# Interface edits in a nanobody directed at a phenylacetic acid degradation protein

A lone phenylalanine on a loop is the only aromatic residue in a site otherwise made largely of valines, threonines, lysines and acidic residues. The site belongs to the target, a phenylacetic acid degradation protein from Bacteroidota.

Target sequence: MEDRLKRLEQILKKDRFANHNEIRLVSVGIGTAVAEMPVSEKHLNGVNIIQGGALFTLADFAFAAASNSHGRIAVATQANITFFKGISSGKLTAVAKELNSGKTLSHYSVDIVDEKGVKIAYFTGAAFLKGEY

Starting nanobody (VHH) sequence: DVQLVESGGGSVQAGGSLRLSCAASGRTSSIFVMAWFRQAPGKEREFVVAIIREVAYASYADSVKGRFTISVDNAKDTVYLQMNSLKPEDTAVYYCAAGDPDDIYSEEDYYWGLGTQVTVSS

Predicted starting complex, target first:
């Protein structure tokens, strides 16, 4: 169990796109994950607020961590994000939680919050469960 | 509804320590985040620290990093704020706050305690 989670952490640390965005895995548990991303100039859109794709990337990273935490390969099949607030600086925390896990499909939510815990975005994702890894 | 009761405030000389507690009661299973804010006389309320309770992940204001530590006891629905190396500028009323993830779109959506006074003399 713990050895599987440590192996997953090592794989996730190799995510080049997440690393480019300075996304850091804080923790991963069974069906759960916490990730964070500092907001800097490269994450801002043309009106100097956080780009929606940056929020999606952060949420998707946490979702991937949580959904792959059971030792089965989880491949995303659907994702949806709702944006509540724009920000231009600070640090974001994404908290992924398992909503449901069946034999072939699993579902997760990700709350993205600012440093004060105020909700910035909400993400839901579905993953198809394949063989063990 | 959620009720929050702070305790542990008091007076201390600069360089000293205090430990604040905040106990939540009522509909506590919905609480996602617990936080401390403070307000000095004549100033706006300022953020001190927040903790996401289920994962015990905390974010601190720059002015308190390295001096203050938050912890959570989820079995008792209580958070603690250990305040070390206190300075006169830490003097304020400290407020506990708690938020439900379904309803926290601003700080105004938080449940708030009545506050506890912390006074740091030079």
């Amino acid at each position: 169990m713990e050895d599987r989670l440590k192996r997953l952490e090592q794989i996730l640390k190799k995510d080049r796109f997440a690393n480019h965005n300075e996304i850091r895995l804080v923790s991963v548990g069974i069906g759960t994950a916490v990730a964070e991303m500092p907001v800097s100039e490269k994450h801002l859109n043309g009106v100097n607020i956080i780009q929606g794709g940056a929020l999606f990337t952060l949420a998707d990273f946490a979702f991937a961590a949580a959904s792959n935490s059971h030792g089965r390969i989880a491949v995303a099949t659907q994702a949806n994000i709702t944006f509540f607030k724009g920000i231009s600086s600070g640090k974001l925390t994404a908290v992924a939680k398992e909503l449901n896990s069946g034999k072939t499909l699993s579902h997760y939510s990700v709350d993205i919050v600012d440093e004060k815990g105020v909700k910035i975005a909400y993400f839901t994702g579905a993953a198809f469960l394949k063989g063990e890894y | 509804d959620v009720q929050l009761v702070e305790s542990g405030g008091g007076s201390v000389q600069a360089g000293g320590s205090l430990r604040l507690s905040c106990a939540a009661s009522g509909r506590t299973s919905s609480i996602f985040v617990m936080a401390w804010f403070r307000q000095a006389p004549g100033k706006e309320r300022e953020f001190v620290v927040a903790i996401i309770r289920e994962v015990a992940y905390a974010s601190y204001a720059d002015s308190v990093k390295g001096r203050f530590t938050i912890s959570v006891d989820n079995a008792k629905d209580t958070v603690y704020l250990q305040m070390n190396s206190l300075k006169p500028e830490d003097t304020a009323v400290y407020y506990c706050a708690a938020g439900d993830p379904d309803d926290i779109y601003s700080e105004e959506d938080y449940y708030w305690g009545l506050g506890t006074q912390v006074t740091v003399s030079s």

All structures here are predictions, and every outcome is computed from their interfaces rather than measured. Residues are numbered sequentially along each chain, not by an antibody scheme. Each round edits the incumbent, the best binder design so far, and is compared with it.

## CDR3 and the target's lysine-bearing loop

Round 1 makes Y110W in CDR3, and the modelled interface improves. The tyrosine hydrogen-bonds to the backbone of target Lys116, whereas tryptophan lies against target Gly117 and Val118. The broader ring probably covers this nonpolar stretch more fully, although neighbouring contacts also shift: binder Phe37 reaches target Lys116, and binder Ser59 gains a hydrogen bond to the backbone of target Glu115. Y110W is carried forward.

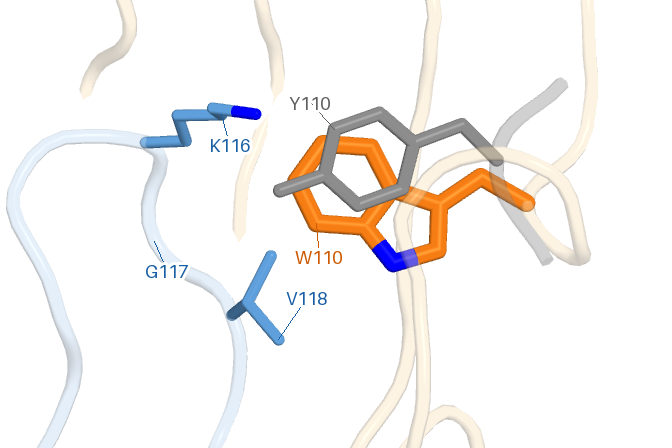
Y110W beside target Lys116, Gly117 and Val118, with the old side chain in gray, the new one in orange and target residues in blue. Only one of the repeated predictions is pictured each time, with dashes for its possible hydrogen bonds; the discussion ignores those that don't recur across predictions.

## CDR2 and CDR1 on the target's strands

Round 2, Y57N in CDR2, ranks worse. Binder Tyr57 spreads across target Val26, Val34, Glu36 and Thr93 and hydrogen-bonds to Glu36. Asparagine can also donate hydrogen bonds, but it only grazes this patch, presumably because it is too short.

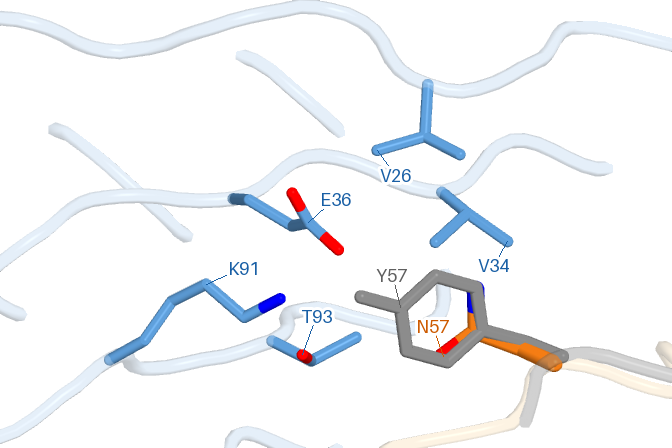
Y57N with target Val26, Val34, Glu36, Lys91 and Thr93.

With E54V+S59G in CDR2, round 3 sees predicted affinity decrease sharply. Binder Glu54 forms a salt bridge with target Lys97, which valine exchanges for a glancing contact with target Val95. Glycine at binder position 59 loses the serine's bond to the backbone of target Glu115. Both edits remove a polar interaction, and their effects cannot be separated.

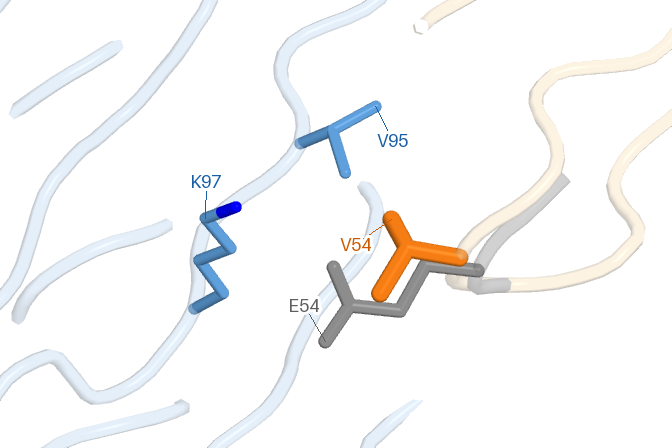
E54V with target Val95 and Lys97.

Round 4 combines Y57S+S59P in CDR2 and ranks far worse. The incumbent rests its tyrosine on the strands and bonds its serine to target Glu115, but the variant cannot be placed reliably on the target. The missing ring, the proline or both could be responsible.

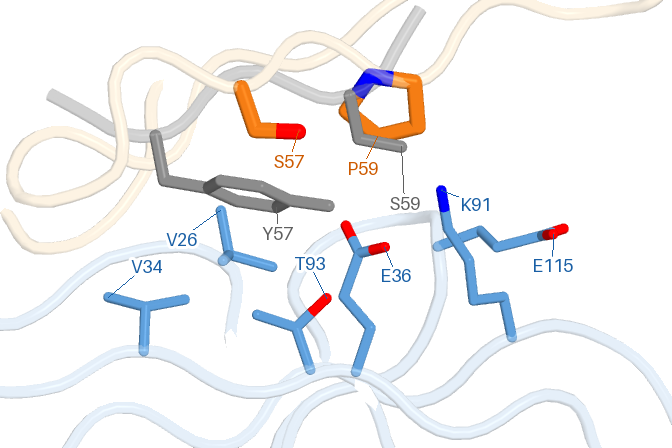
Y57S+S59P with target Val26, Val34, Glu36, Lys91, Thr93 and Glu115.

S59P alone, in round 5, is expected to give a much weaker binder. In place of the serine's hydrogen bond to target Glu115 there is again no dependable binding geometry, so proline suffices to disrupt the model. It lacks both a hydroxyl and a backbone NH, and may distort this end of CDR2.

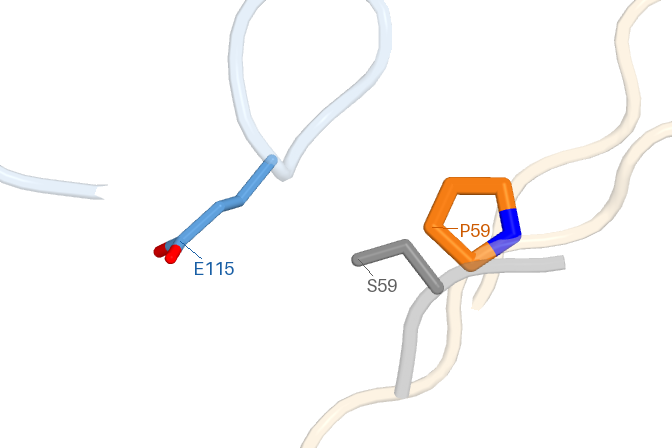
S59P with target Glu115.

Round 6 introduces F32P in CDR1, and the modelled interface deteriorates. The phenylalanine ring rests against target Asp111, Val113 and Lys119, while proline keeps no consistent contact. Binder Val33 now meets target Gly117, apparently too little to replace the ring.

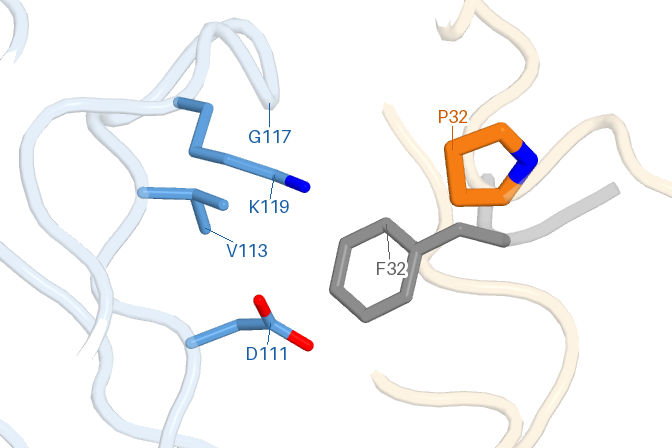
F32P with target Asp111, Val113, Gly117 and Lys119.

In round 7, I52D in CDR2 ranks far worse. Binder Ile52 makes a hydrophobic contact with target Val95, and with aspartate the prediction settles on no trustworthy arrangement. A likely cause is the cost of stripping water from a charge beside a nonpolar surface.

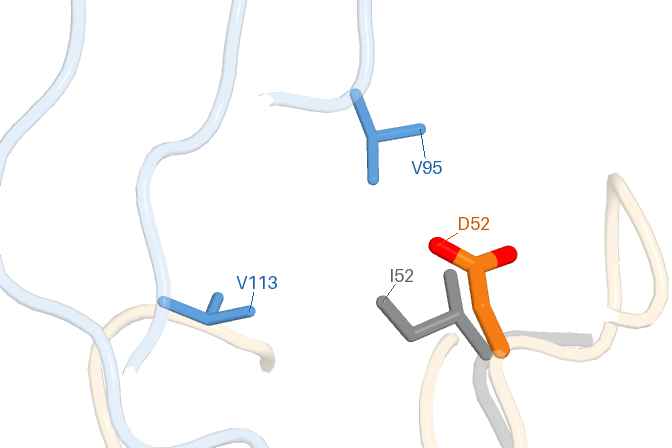
I52D, with the variant laid onto the incumbent's pose, beside target Val95 and Val113.

Round 8 makes Y57L in CDR2, and predicted affinity decreases steeply. Leucine hardly reaches target Val26, Val34, Glu36 and Thr93, and cannot supply the tyrosine's hydrogen bond. Elsewhere, binder Phe37 leaves target Lys116, and binder Tyr105 loses its backbone hydrogen bond to target Lys85. Hydrophobicity alone seems insufficient here.

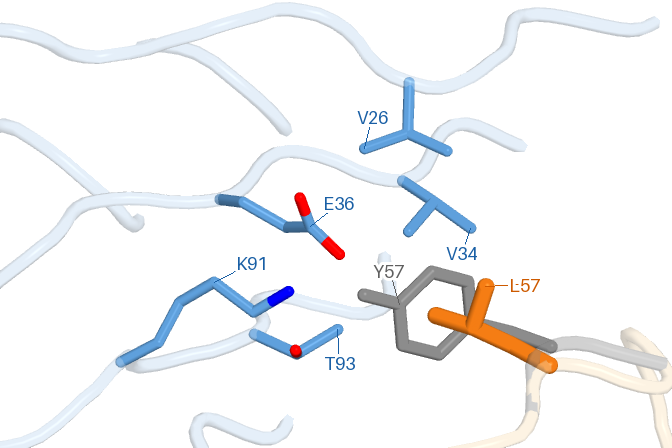
Y57L with target Val26, Val34, Glu36, Lys91 and Thr93.

Y57I, in round 9, ranks worse. Of the tyrosine's partners, isoleucine retains only target Val34, and the same contacts of binder Phe37 and Tyr105 disappear. That foothold might explain why it fares less badly than leucine, but asparagine does so without one, so the contacts do not explain the order. All three lack the long, flat, hydroxyl-tipped ring, and the incumbent keeps Tyr57.

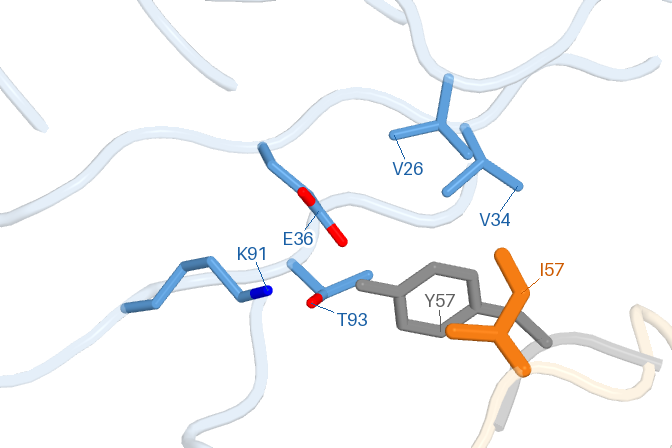
Y57I with target Val26, Val34, Glu36, Lys91 and Thr93.

## The base of CDR2, CDR3 and the target's loops

Round 10 pairs CDR2 and CDR3 edits, A50G+Y105F, and the modelled interface deteriorates greatly. Glycine gives up the alanine's contact with target Lys116. Binder Phe105 keeps the backbone hydrogen bond to target Lys85 and adds contact with target Phe84, while binder Glu107 settles against target Lys116. A gap or extra flexibility at binder position 50 is a plausible cause, but the loss of the tyrosine hydroxyl cannot be excluded.

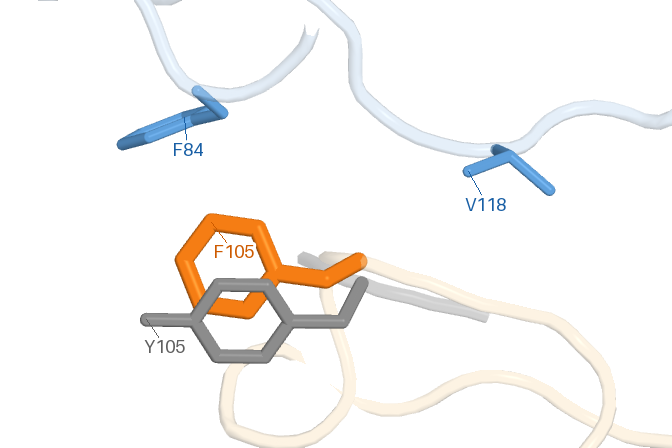
Y105F with target Phe84 and Val118.

The round 11 design, Y105F+S106Y in CDR3, is expected to be a weaker binder. Binder Phe105 meets target Phe84 and Lys119 but lacks the backbone hydrogen bond to target Lys85. Binder Tyr106 leans on that lysine, where serine only skims target Val118, and binder Ile104 parts from target Phe84. The added packing may come at the expense of the loop's fit, though neither edit is tested alone.

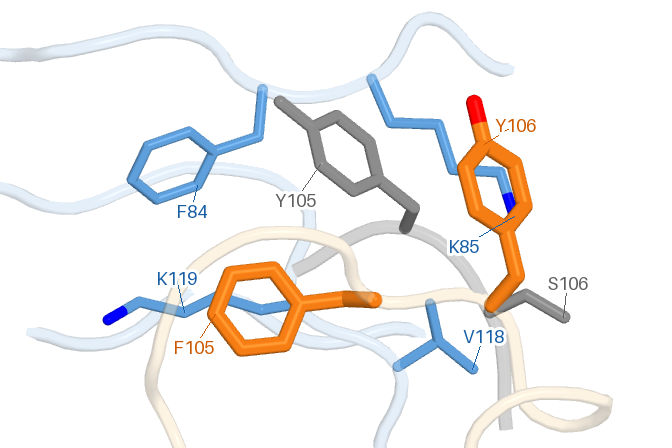
Y105F+S106Y with target Phe84, Lys85, Val118 and Lys119.

Round 12 makes A50Y in CDR2, and predicted affinity increases. Alanine touches only target Lys116, whereas tyrosine extends along target Val113, Glu115, Lys116 and Gly117 and hydrogen-bonds to Thr93. The ring appears to fill unused space while giving its hydroxyl a partner. Binder Tyr57 gains hydrogen bonds to target Lys91 and Thr93, and binder Val55 reaches target Thr32, although binder Phe37 and Ser59 release target Lys116 and Glu115, respectively. A50Y joins Y110W in the incumbent.

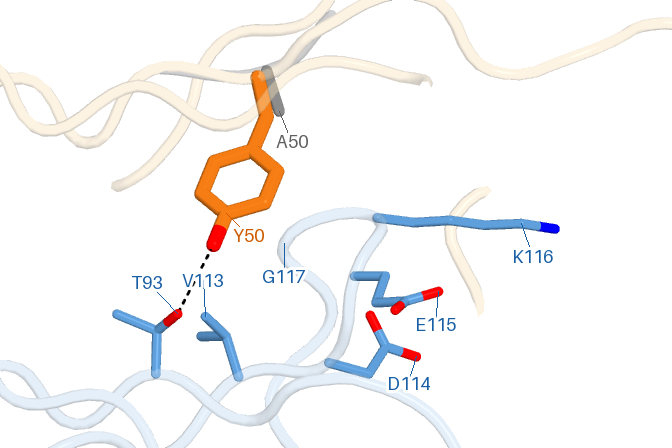
A50Y with target Thr93 and Val113 through Gly117.

## Around the target's lysines

In round 13, S59D in CDR2 ranks far worse. The incumbent's Ser59 now hydrogen-bonds to target Lys91, and aspartate turns this into a salt bridge. However, binder Tyr57 loses its own bond to that lysine, and binder Val55 lifts off target Thr32 and Val34. The charge pair seems to be outweighed by the disturbance to the rest of CDR2.

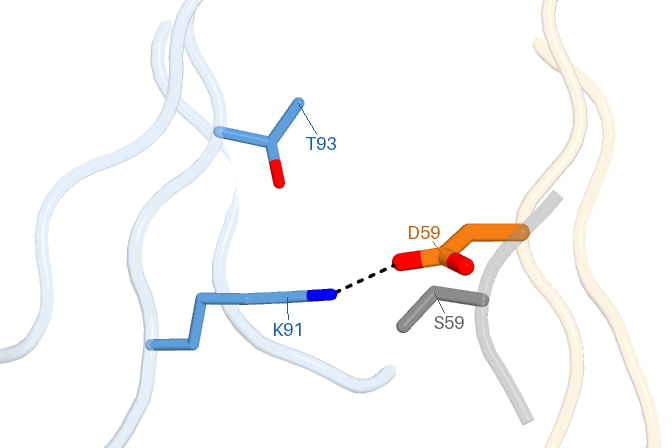
S59D with target Lys91 and Thr93.

With F32L in CDR1, predicted affinity decreases in round 14. Leucine holds on to target Asp111 but not Val113 or Lys119, and binder Val33 again meets target Gly117. Together with the proline result, this suggests that the surface needs the span of an aromatic ring.

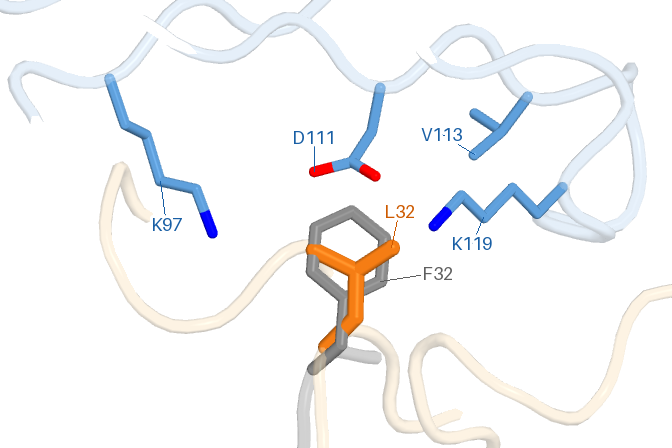
F32L with target Lys97, Asp111, Val113 and Lys119.

Round 15 introduces P101D+I104V in CDR3, and the modelled interface improves. Proline merely brushes target Lys119, whereas aspartate forms a salt bridge and a backbone hydrogen bond with it. Valine preserves the isoleucine's contacts with target Phe84 and Lys119. Binder Tyr105 also gains a main-chain hydrogen bond with the backbone of target Lys119, and framework Phe47 of the binder reaches target Glu115. Charge pairing is an attractive explanation, but the credit belongs to the two edits jointly, and both are kept.

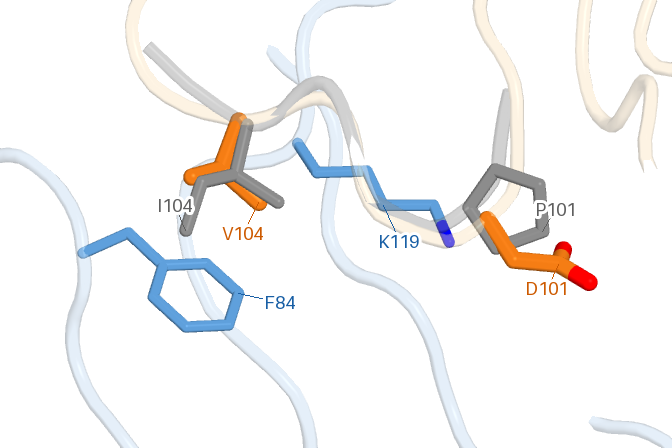
P101D+I104V with target Phe84 and Lys119.

## The interface as a whole

The best design overall carries A50Y+P101D+I104V+Y110W. It ranks far better than the starting nanobody, and its interface is predicted with confidence.

Final sequence: DVQLVESGGGSVQAGGSLRLSCAASGRTSSIFVMAWFRQAPGKEREFVVYIIREVAYASYADSVKGRFTISVDNAKDTVYLQMNSLKPEDTAVYYCAAGDDDDVYSEEDWYWGLGTQVTVSS

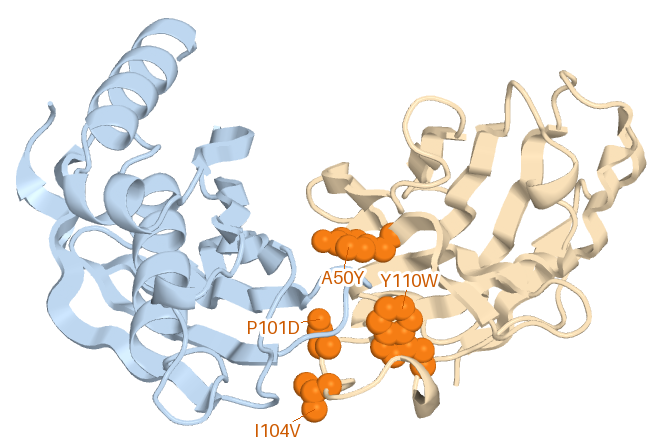
The whole final complex, with the target in pale blue, the binder in pale orange and the side chains that differ from the start as orange spheres.

The predictions favor a binder that lays aromatic rings over the target's valine-rich strands and the adjoining loop. Binder Tyr57 and Tyr50 combine broad packing with hydrogen bonds to target Glu36 and Thr93. Binder Phe32 spans target Asp111, Val113 and Lys119, and binder Trp110 covers target Gly117 and Val118. Aliphatic side chains complete the packing, with binder Ile52 and Val55 at target Val95 and binder Val104 at target Phe84.

Around this core, the favored design pairs binder Glu54, Asp101 and Glu107 with target Lys97, Lys119 and Lys116, respectively, and keeps the backbone hydrogen bonds of binder Tyr105. Not every lysine calls for an acid, since serine is preferred at binder position 59, opposite target Lys91. In the binder, the predictions argue against smaller, nonaromatic residues at 32 and 57, a negative charge at 52, and proline or aspartate at 59. The combinations E54V+S59G, A50G+Y105F and Y105F+S106Y are also disfavored, although the cost of each individual edit is unresolved.